Scientist: The target is the DUF7605 domain-containing protein from Pleosporales: MFYLTLHLGHAHNNTRSALRTLTGTLRHRKDLILYGVENAAEHFHSELSSLRTDAFSSIRTAFVGQLMEDTYHAANMEYGSGSDRRRKDLITNRFGSRSLFDSHRRFFKDRFRGIANELEAQVKESVDQQVALIETDLQMLRDENVVLESERNPEFRSRVAAEVDRARAQLDRIGRAVEDVVNAARGDADMTG

The starting minibinder is: MTDEELSVVLSRLADLLASSTSAIDSDPDLSGADKAGYKVFIVSFILDAAEDVLDSFEEEDDE

Co-folded model of the target and the binder:
Amino acid sequence: MFYLTLHLGHAHNNTRSALRTLTGTLRHRKDLILYGVENAAEHFHSELSSLRTDAFSSIRTAFVGQLMEDTYHAANMEYGSGSDRRRKDLITNRFGSRSLFDSHRRFFKDRFRGIANELEAQVKESVDQQVALIETDLQMLRDENVVLESERNPEFRSRVAAEVDRARAQLDRIGRAVEDVVNAARGDADMTG
Amino acid sequence: MTDEELSVVLSRLADLLASSTSAIDSDPDLSGADKAGYKVFIVSFILDAAEDVLDSFEEEDDE
Repeated sequence: MFYLTLHLGHAHNNTRSALRTLTGTLRHRKDLILYGVENAAEHFHSELSSLRTDAFSSIRTAFVGQLMEDTYHAANMEYGSGSDRRRKDLITNRFGSRSLFDSHRRFFKDRFRGIANELEAQVKESVDQQVALIETDLQMLRDENVVLESERNPEFRSRVAAEVDRARAQLDRIGRAVEDVVNAARGDADMTG
Repeated sequence: MTDEELSVVLSRLADLLASSTSAIDSDPDLSGADKAGYKVFIVSFILDAAEDVLDSFEEEDDE
């Protein structure tokens, strides 16, 4: 009685310890993913705040000067009689031109796109790094727990297979729900409903 | 749980993660943010599955 109880208790303790290590590691890596996403979001908001500040002050700031640099250069090359009027005309025509406002809009649109692309890249990198480490952790734990064929238990294997199959079915439902959201978004773009 | 039972669980979870991430990465209609979101969900689901197996084992011991 005592020897069987001690032997079985030892086997259960090692198995539980391995599962607790797995769940603890998965939880930690999930927390690192969430932390990395939060840091990327904070950086994104900081970059947006800087972009809004630049847009708000664009009339009097170096941004207008950068876009106007060729026009200012041409105005500085004016000399002789009537040069003040020609300088004013060059600058006034540039400010009145539709192409300056289109250039201003494109400049800020391109900066916003760059900031959004950086957020996406940072989120993707954080997730992919941790997923790769999880794959390595699972492989290492599996390799450490190789089992002789003579120790198989068909009833337990059936129970574990059922639990994993239940998990796979839930992932399949989520995959279909994602496809439904994507298709609805495409339907909204192409047609009503 | 025996070492065989643990090995089966680990093998199935590893296969599930690899096949799911491969399917996500291969989908040209998903943005990078969507791919990342689904991978986080898969990690959470694997964690929940591992915890369910552990809980099921502990319930059996209480019997």

Colleague: Every structure and outcome here is a model's prediction, not an experimental measurement.

Scientist: Choose one label for Lys39Arg, in the binder's second helix: beneficial, detrimental, or neutral.

Colleague: Detrimental, by prediction. Arginine keeps the positive charge on a bulkier group, but neither version can be placed reliably on the target, so contacts offer no explanation.

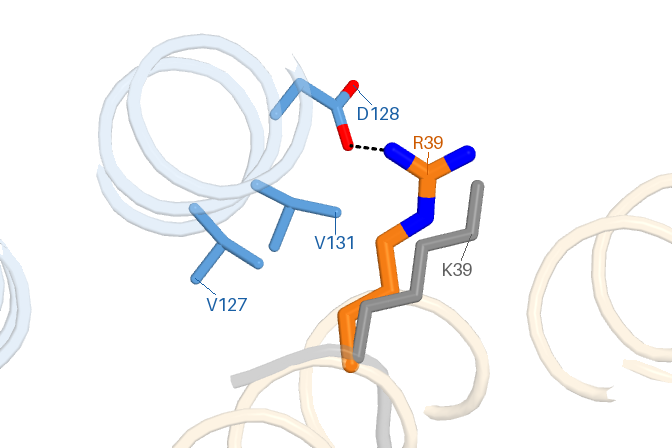
Lys39Arg, with the old binder laid onto the new pose, shows the old side chain in gray, the new in orange, and target Val127, Asp128 and Val131 in blue. Here and below, any dashes link polar atoms that lie close in one sampled model; the discussion ignores those that don't recur across predictions.

Scientist: Does Val43Gln, in the same helix, make this a weaker binder?

Colleague: Yes, it is predicted to be weaker. Trading a hydrophobic side chain for a polar one may matter, though the binding geometry is uncertain before and after.

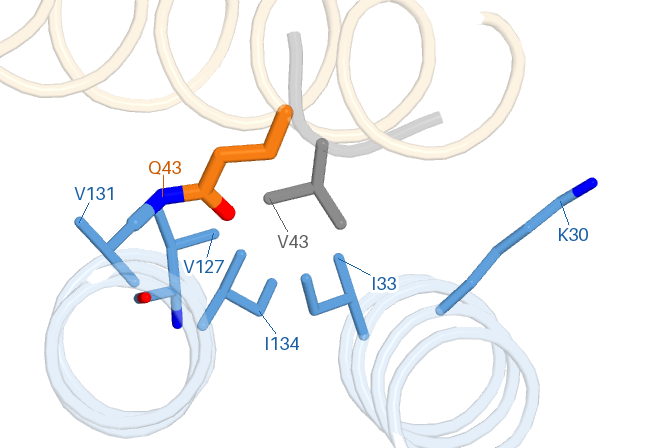
Val43Gln is shown with target Lys30, Ile33, Val127, Val131 and Ile134.

Scientist: Suppose Glu4Tyr + Ala33Arg + Tyr38Ile were present, spanning both helices. Would the binder be poorer?

Colleague: Yes, poorer in the model. There are no trustworthy contacts to compare, and no single mutation can take the blame.

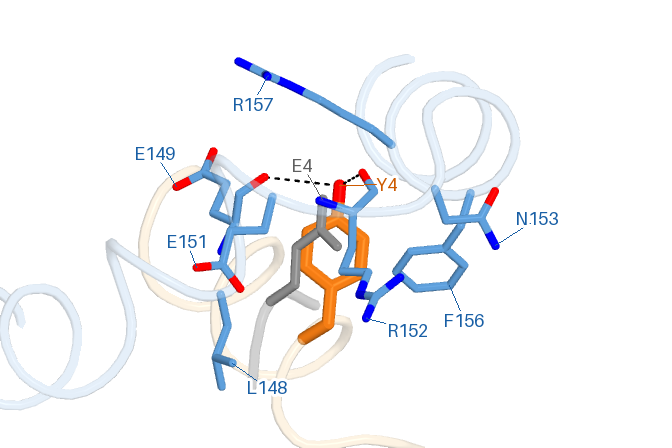
Glu4Tyr is shown with target residues including Glu151, Arg152, Asn153, Phe156 and Arg157.

Scientist: Would Leu30Gln, in the loop between the binder's helices, disrupt binding?

Colleague: No, predicted binding looks much the same, and the placement remains unresolved. The starting design stays the running best.

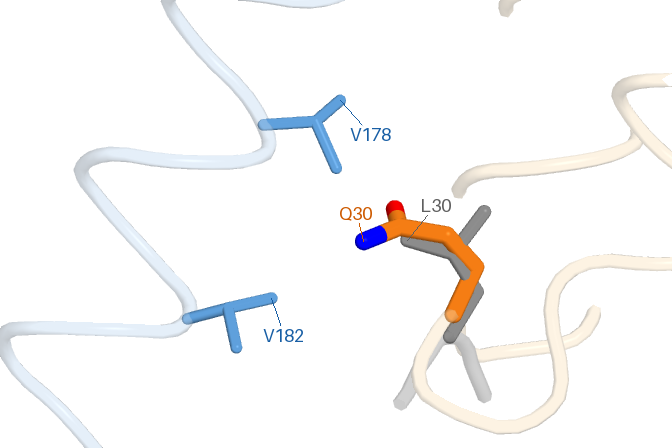
Leu30Gln is shown with target Val178 and Val182.

Scientist: Is Ala36Gly + Phe45Leu + Glu51Arg, all in the second helix, beneficial, detrimental, or neutral?

Colleague: The prediction is detrimental. Glycine can loosen a helix, and position 51 reverses its charge, but without a dependable pose either cause is a guess.

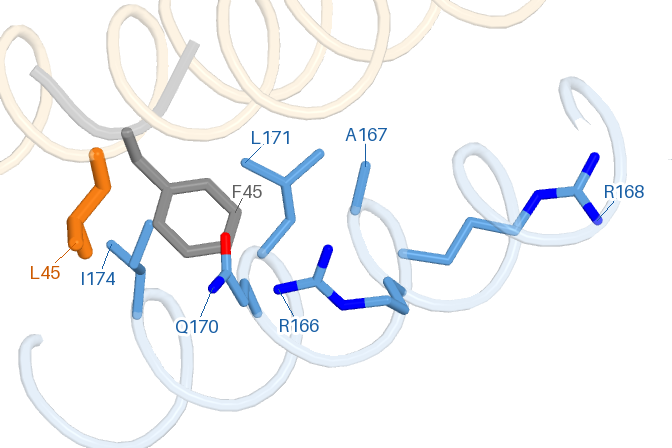
Phe45Leu is shown with target residues including Ala167, Gln170, Leu171 and Ile174.

Scientist: Does Ser20Gly + Ala36Tyr + Ala50Arg weaken binding? It puts glycine in the first helix and two large side chains in the second.

Colleague: Yes, computed binding is weaker. This mutant also lacks a settled position on the target, so the cause is unclear. We keep the starting design.

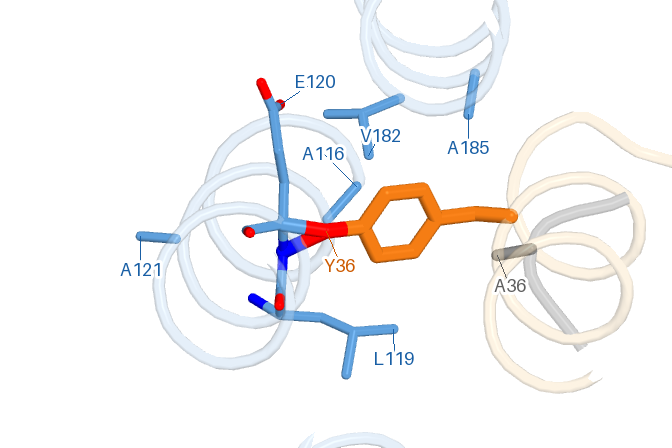
Ala36Tyr, with the old binder laid onto the new pose, is shown with target residues including Leu119, Glu120 and Val182.

Scientist: Suppose the second helix carried Ser44Asp. Would that make a poorer binder?

Colleague: No, a far better one, the model predicts. The binder now takes a credible pose, with its Asp44 resting against target Lys30 in a salt bridge. Serine has no charge to offer that lysine, so the new pairing plausibly anchors the helix. This becomes the running best.

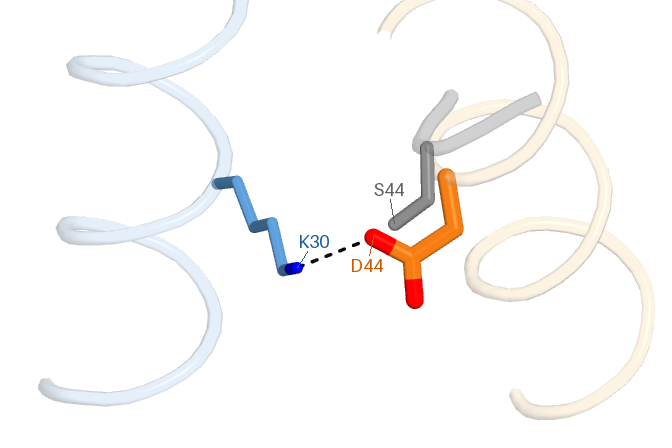
Ser44Asp is shown with target Lys30.

Scientist: Binder Asp3, early in the first helix, makes a backbone hydrogen bond to target Asn145. Would adding Asp3Lys disrupt binding?

Colleague: No, it greatly enhances predicted binding and is carried forward. Lys3 lies against target Asn145 and hydrogen-bonds to the backbone of target Val146, while binder Ala14 gains contact with target Arg142. Lysine probably suits this target loop because it is long and can donate a hydrogen bond to a backbone carbonyl, which a charged aspartate side chain cannot.

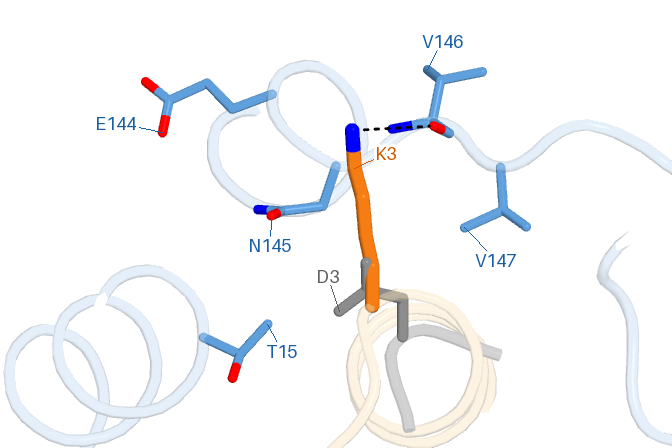
Asp3Lys is shown with target Thr15, Glu144, Asn145, Val146 and Val147.

Scientist: Binder Ser56, late in the second helix, has no lasting contact with the target. Which label fits Ser56Ile: beneficial, detrimental, or neutral?

Colleague: Neutral, as modelled, so it is not kept. Isoleucine finds no steady partner either, which likely leaves its hydrophobic surface unused.

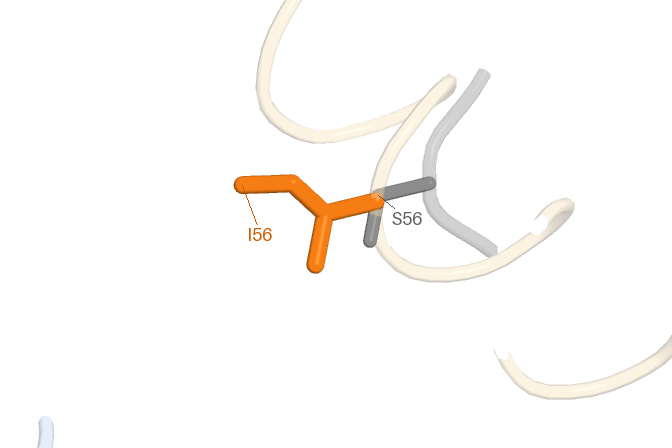
Ser56Ile is shown with no target residue close enough to draw.

Scientist: Binder Gly32, at the start of the second helix, makes a backbone hydrogen bond to target Glu120. Does Gly32Asp make the binder weaker?

Colleague: No, predicted binding is essentially unchanged, and glycine stays. Asp32 leans on target Glu120 and Lys124, but the backbone hydrogen bonds from binder positions 32 and 33 to that glutamate disappear. The gains and losses may cancel.

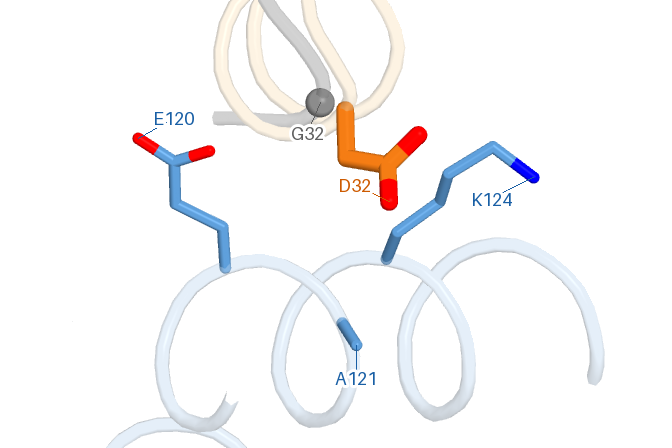
Gly32Asp is shown with target Glu120, Ala121 and Lys124.

Scientist: Binder Glu5, in the first helix, sits against target Phe156. With Glu5Asn present, would the binder be poorer?

Colleague: Yes, it is expected to be poorer, so glutamate stays. Asn5 still touches target Phe156, while target Leu19 loses binder Met1 and gains binder Phe57. These contacts don't clearly explain the decline. Asparagine is shorter and less suited to helices, which might contribute.

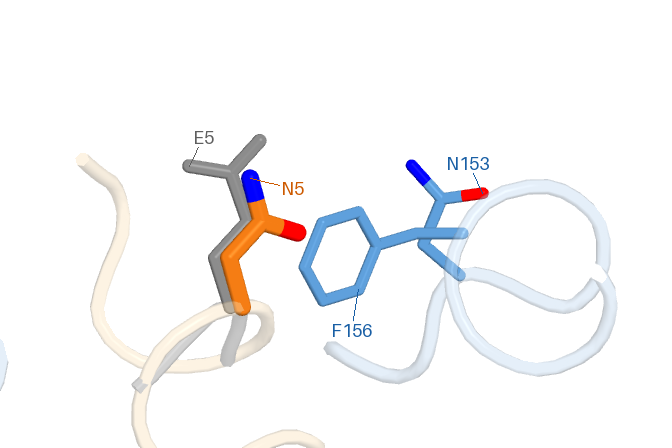
Glu5Asn is shown with target Asn153 and Phe156.

Scientist: Take Ser11Asp + Asp25Glu + Ala33Leu. In the binder's first helix, Ser11 hydrogen-bonds to target Arg142, and Asp25 lies near the similarly charged target Asp128. In its second, Ala33 touches target Glu120 and makes a backbone hydrogen bond to it. Would this combination disrupt binding?

Colleague: No, it enhances modelled binding and becomes the running best. Asp11 forms salt bridges with target Arg142 and Arg157. Glu25 bridges to target Lys124, though it remains near target Asp128. Leu33 fits against target Glu120 and Val123, without the backbone bond.

Elsewhere, binder Glu4 and Ser7 engage target Arg157, binder Lys3 gains a backbone hydrogen bond to target Asn145, and binder Thr21 loses its hydrogen bond to target Glu135. Better charge pairing and added hydrophobic contact could both help, but no one mutation can be credited.

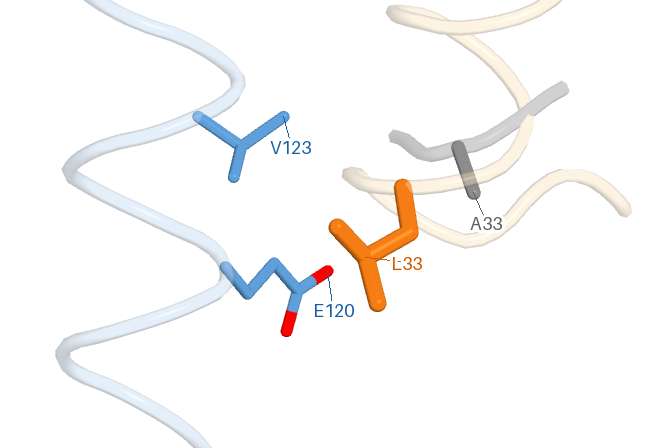
Ala33Leu is shown with target Glu120 and Val123.

Scientist: Binder Ile42, in the second helix, doesn't consistently touch the target. Is Ile42Val beneficial, detrimental, or neutral?

Colleague: Neutral in the prediction, and it is left out. Val42 has no regular partner either, so trimming a carbon probably costs little. Binder Thr21, Leu33 and Lys35 pick up contacts with target Val131, Glu120 and Lys124, respectively, without evident benefit.

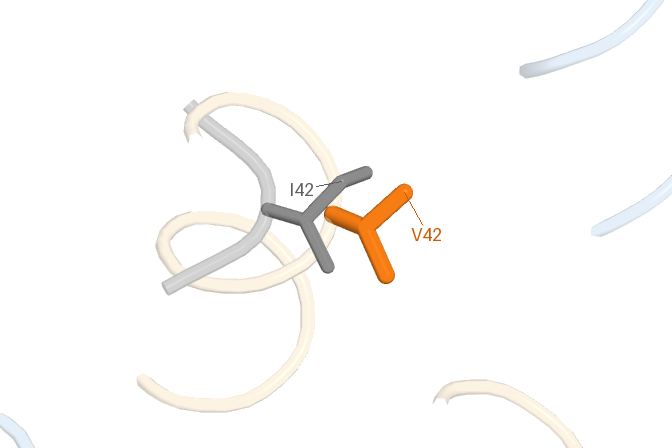
Ile42Val is shown with no target residue near enough to appear.

Scientist: Consider Thr21Val + Gly32Asp + Phe45Leu. Binder Thr21, in the first helix, only grazes target Val131 and Glu135. In the second, Gly32 has its backbone bond to target Glu120, and Phe45 has no stable contact. Does this mutant bind more weakly?

Colleague: No, computed binding is about the same, and the running best stands. Val21 remains at the fringe, and Leu45 reaches target Ala167. Asp32 keeps the backbone bond and touches target Glu120 and Lys124, but brings its negative charge near that glutamate. Binder Leu33 gains a backbone bond to target Glu120, and binder Lys39 no longer sits close to the like-charged target Lys124. However, binder Glu25 loses its salt bridge, and binder Glu4 its packing against target Arg157. These changes seem to offset each other.

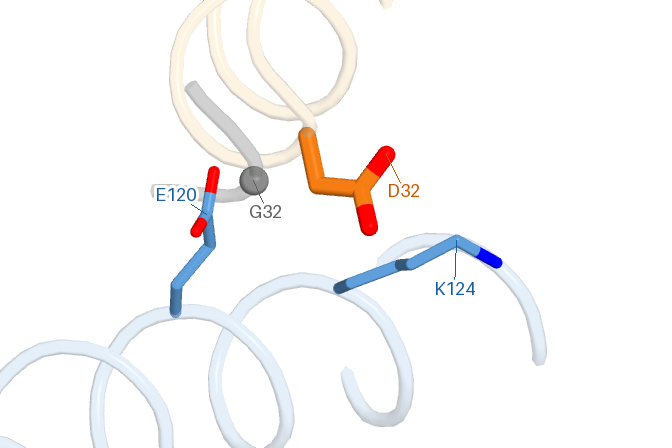
Gly32Asp is shown with target Glu120 and Lys124.

Scientist: Binder Ala49, in the second helix, has no persistent target contact. Suppose Ala49Ile were present. Would the binder be poorer?

Colleague: No, it is predicted to be about as good as before, and alanine stays. Ile49 reaches target Val164, and binder Glu4, Val9 and Arg12 gain contact with target Glu151, Phe156 and Val160, respectively. Meanwhile, target Arg157 loses packing from binder Glu4 and a hydrogen bond from binder Ser7, and target Lys30 loses packing from binder Asp44. The extra bulk appears to trade one set of contacts for another.

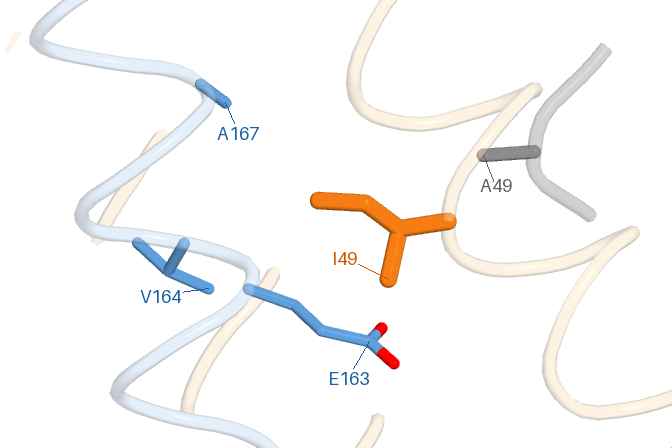
Ala49Ile is shown with target Glu163, Val164 and Ala167.

Scientist: Which design is best overall?

Colleague: The one carrying Asp3Lys + Ser11Asp + Asp25Glu + Ala33Leu + Ser44Asp. It is predicted to bind far better than the start, with a confidently modelled interface. Its sequence is: MTKEELSVVLDRLADLLASSTSAIESDPDLSGLDKAGYKVFIVDFILDAAEDVLDSFEEEDDE

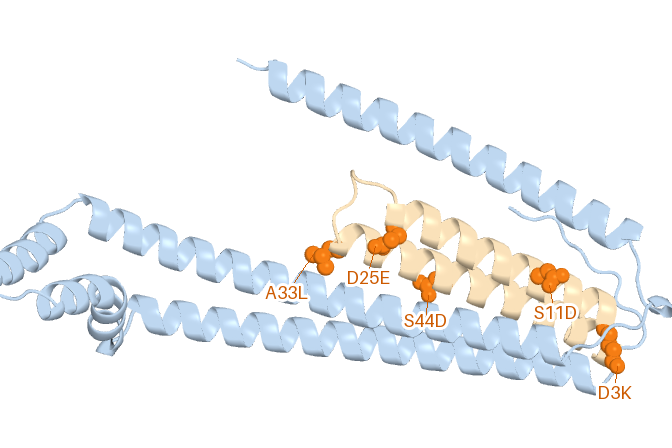
The final complex shows the target in pale blue and the binder in pale orange, with side chains that differ from the start as orange spheres.

Scientist: What does this target want from a binder?

Colleague: The predictions most clearly favor an acidic side chain at binder position 44, facing target Lys30, and lysine at position 3, beside the target's Asn145 loop. Each gives a large computed gain as a single mutation. They also favor, as a group, an acid at 11 between target Arg142 and Arg157, a longer acid at 25 reaching target Lys124, and leucine at 33 against target Val123.

Hydrophobic side chains carry much of the remaining modelled interface. The binder's Val8, Leu10, Ala14 and Leu17 cover a target surface that includes Phe156, Leu141, Leu138 and Ile134. The binder's Ala36, Val40 and Val43 meet target Val127 and Ile134, while binder Leu47, Val53 and Leu54 meet target Leu26 and Leu19. Alongside them, binder Glu51, Glu58 and Asp61 pair with target Arg27, Arg20 and Arg16, respectively. Most of these positions are not tested individually.

The predictions argue against glutamine at binder position 43, arginine at 39 and asparagine at 5, although the first two are judged only in the poorly placed starting design. Extra hydrophobic bulk at 49 or 56, or an acid at 32, brings no expected gain.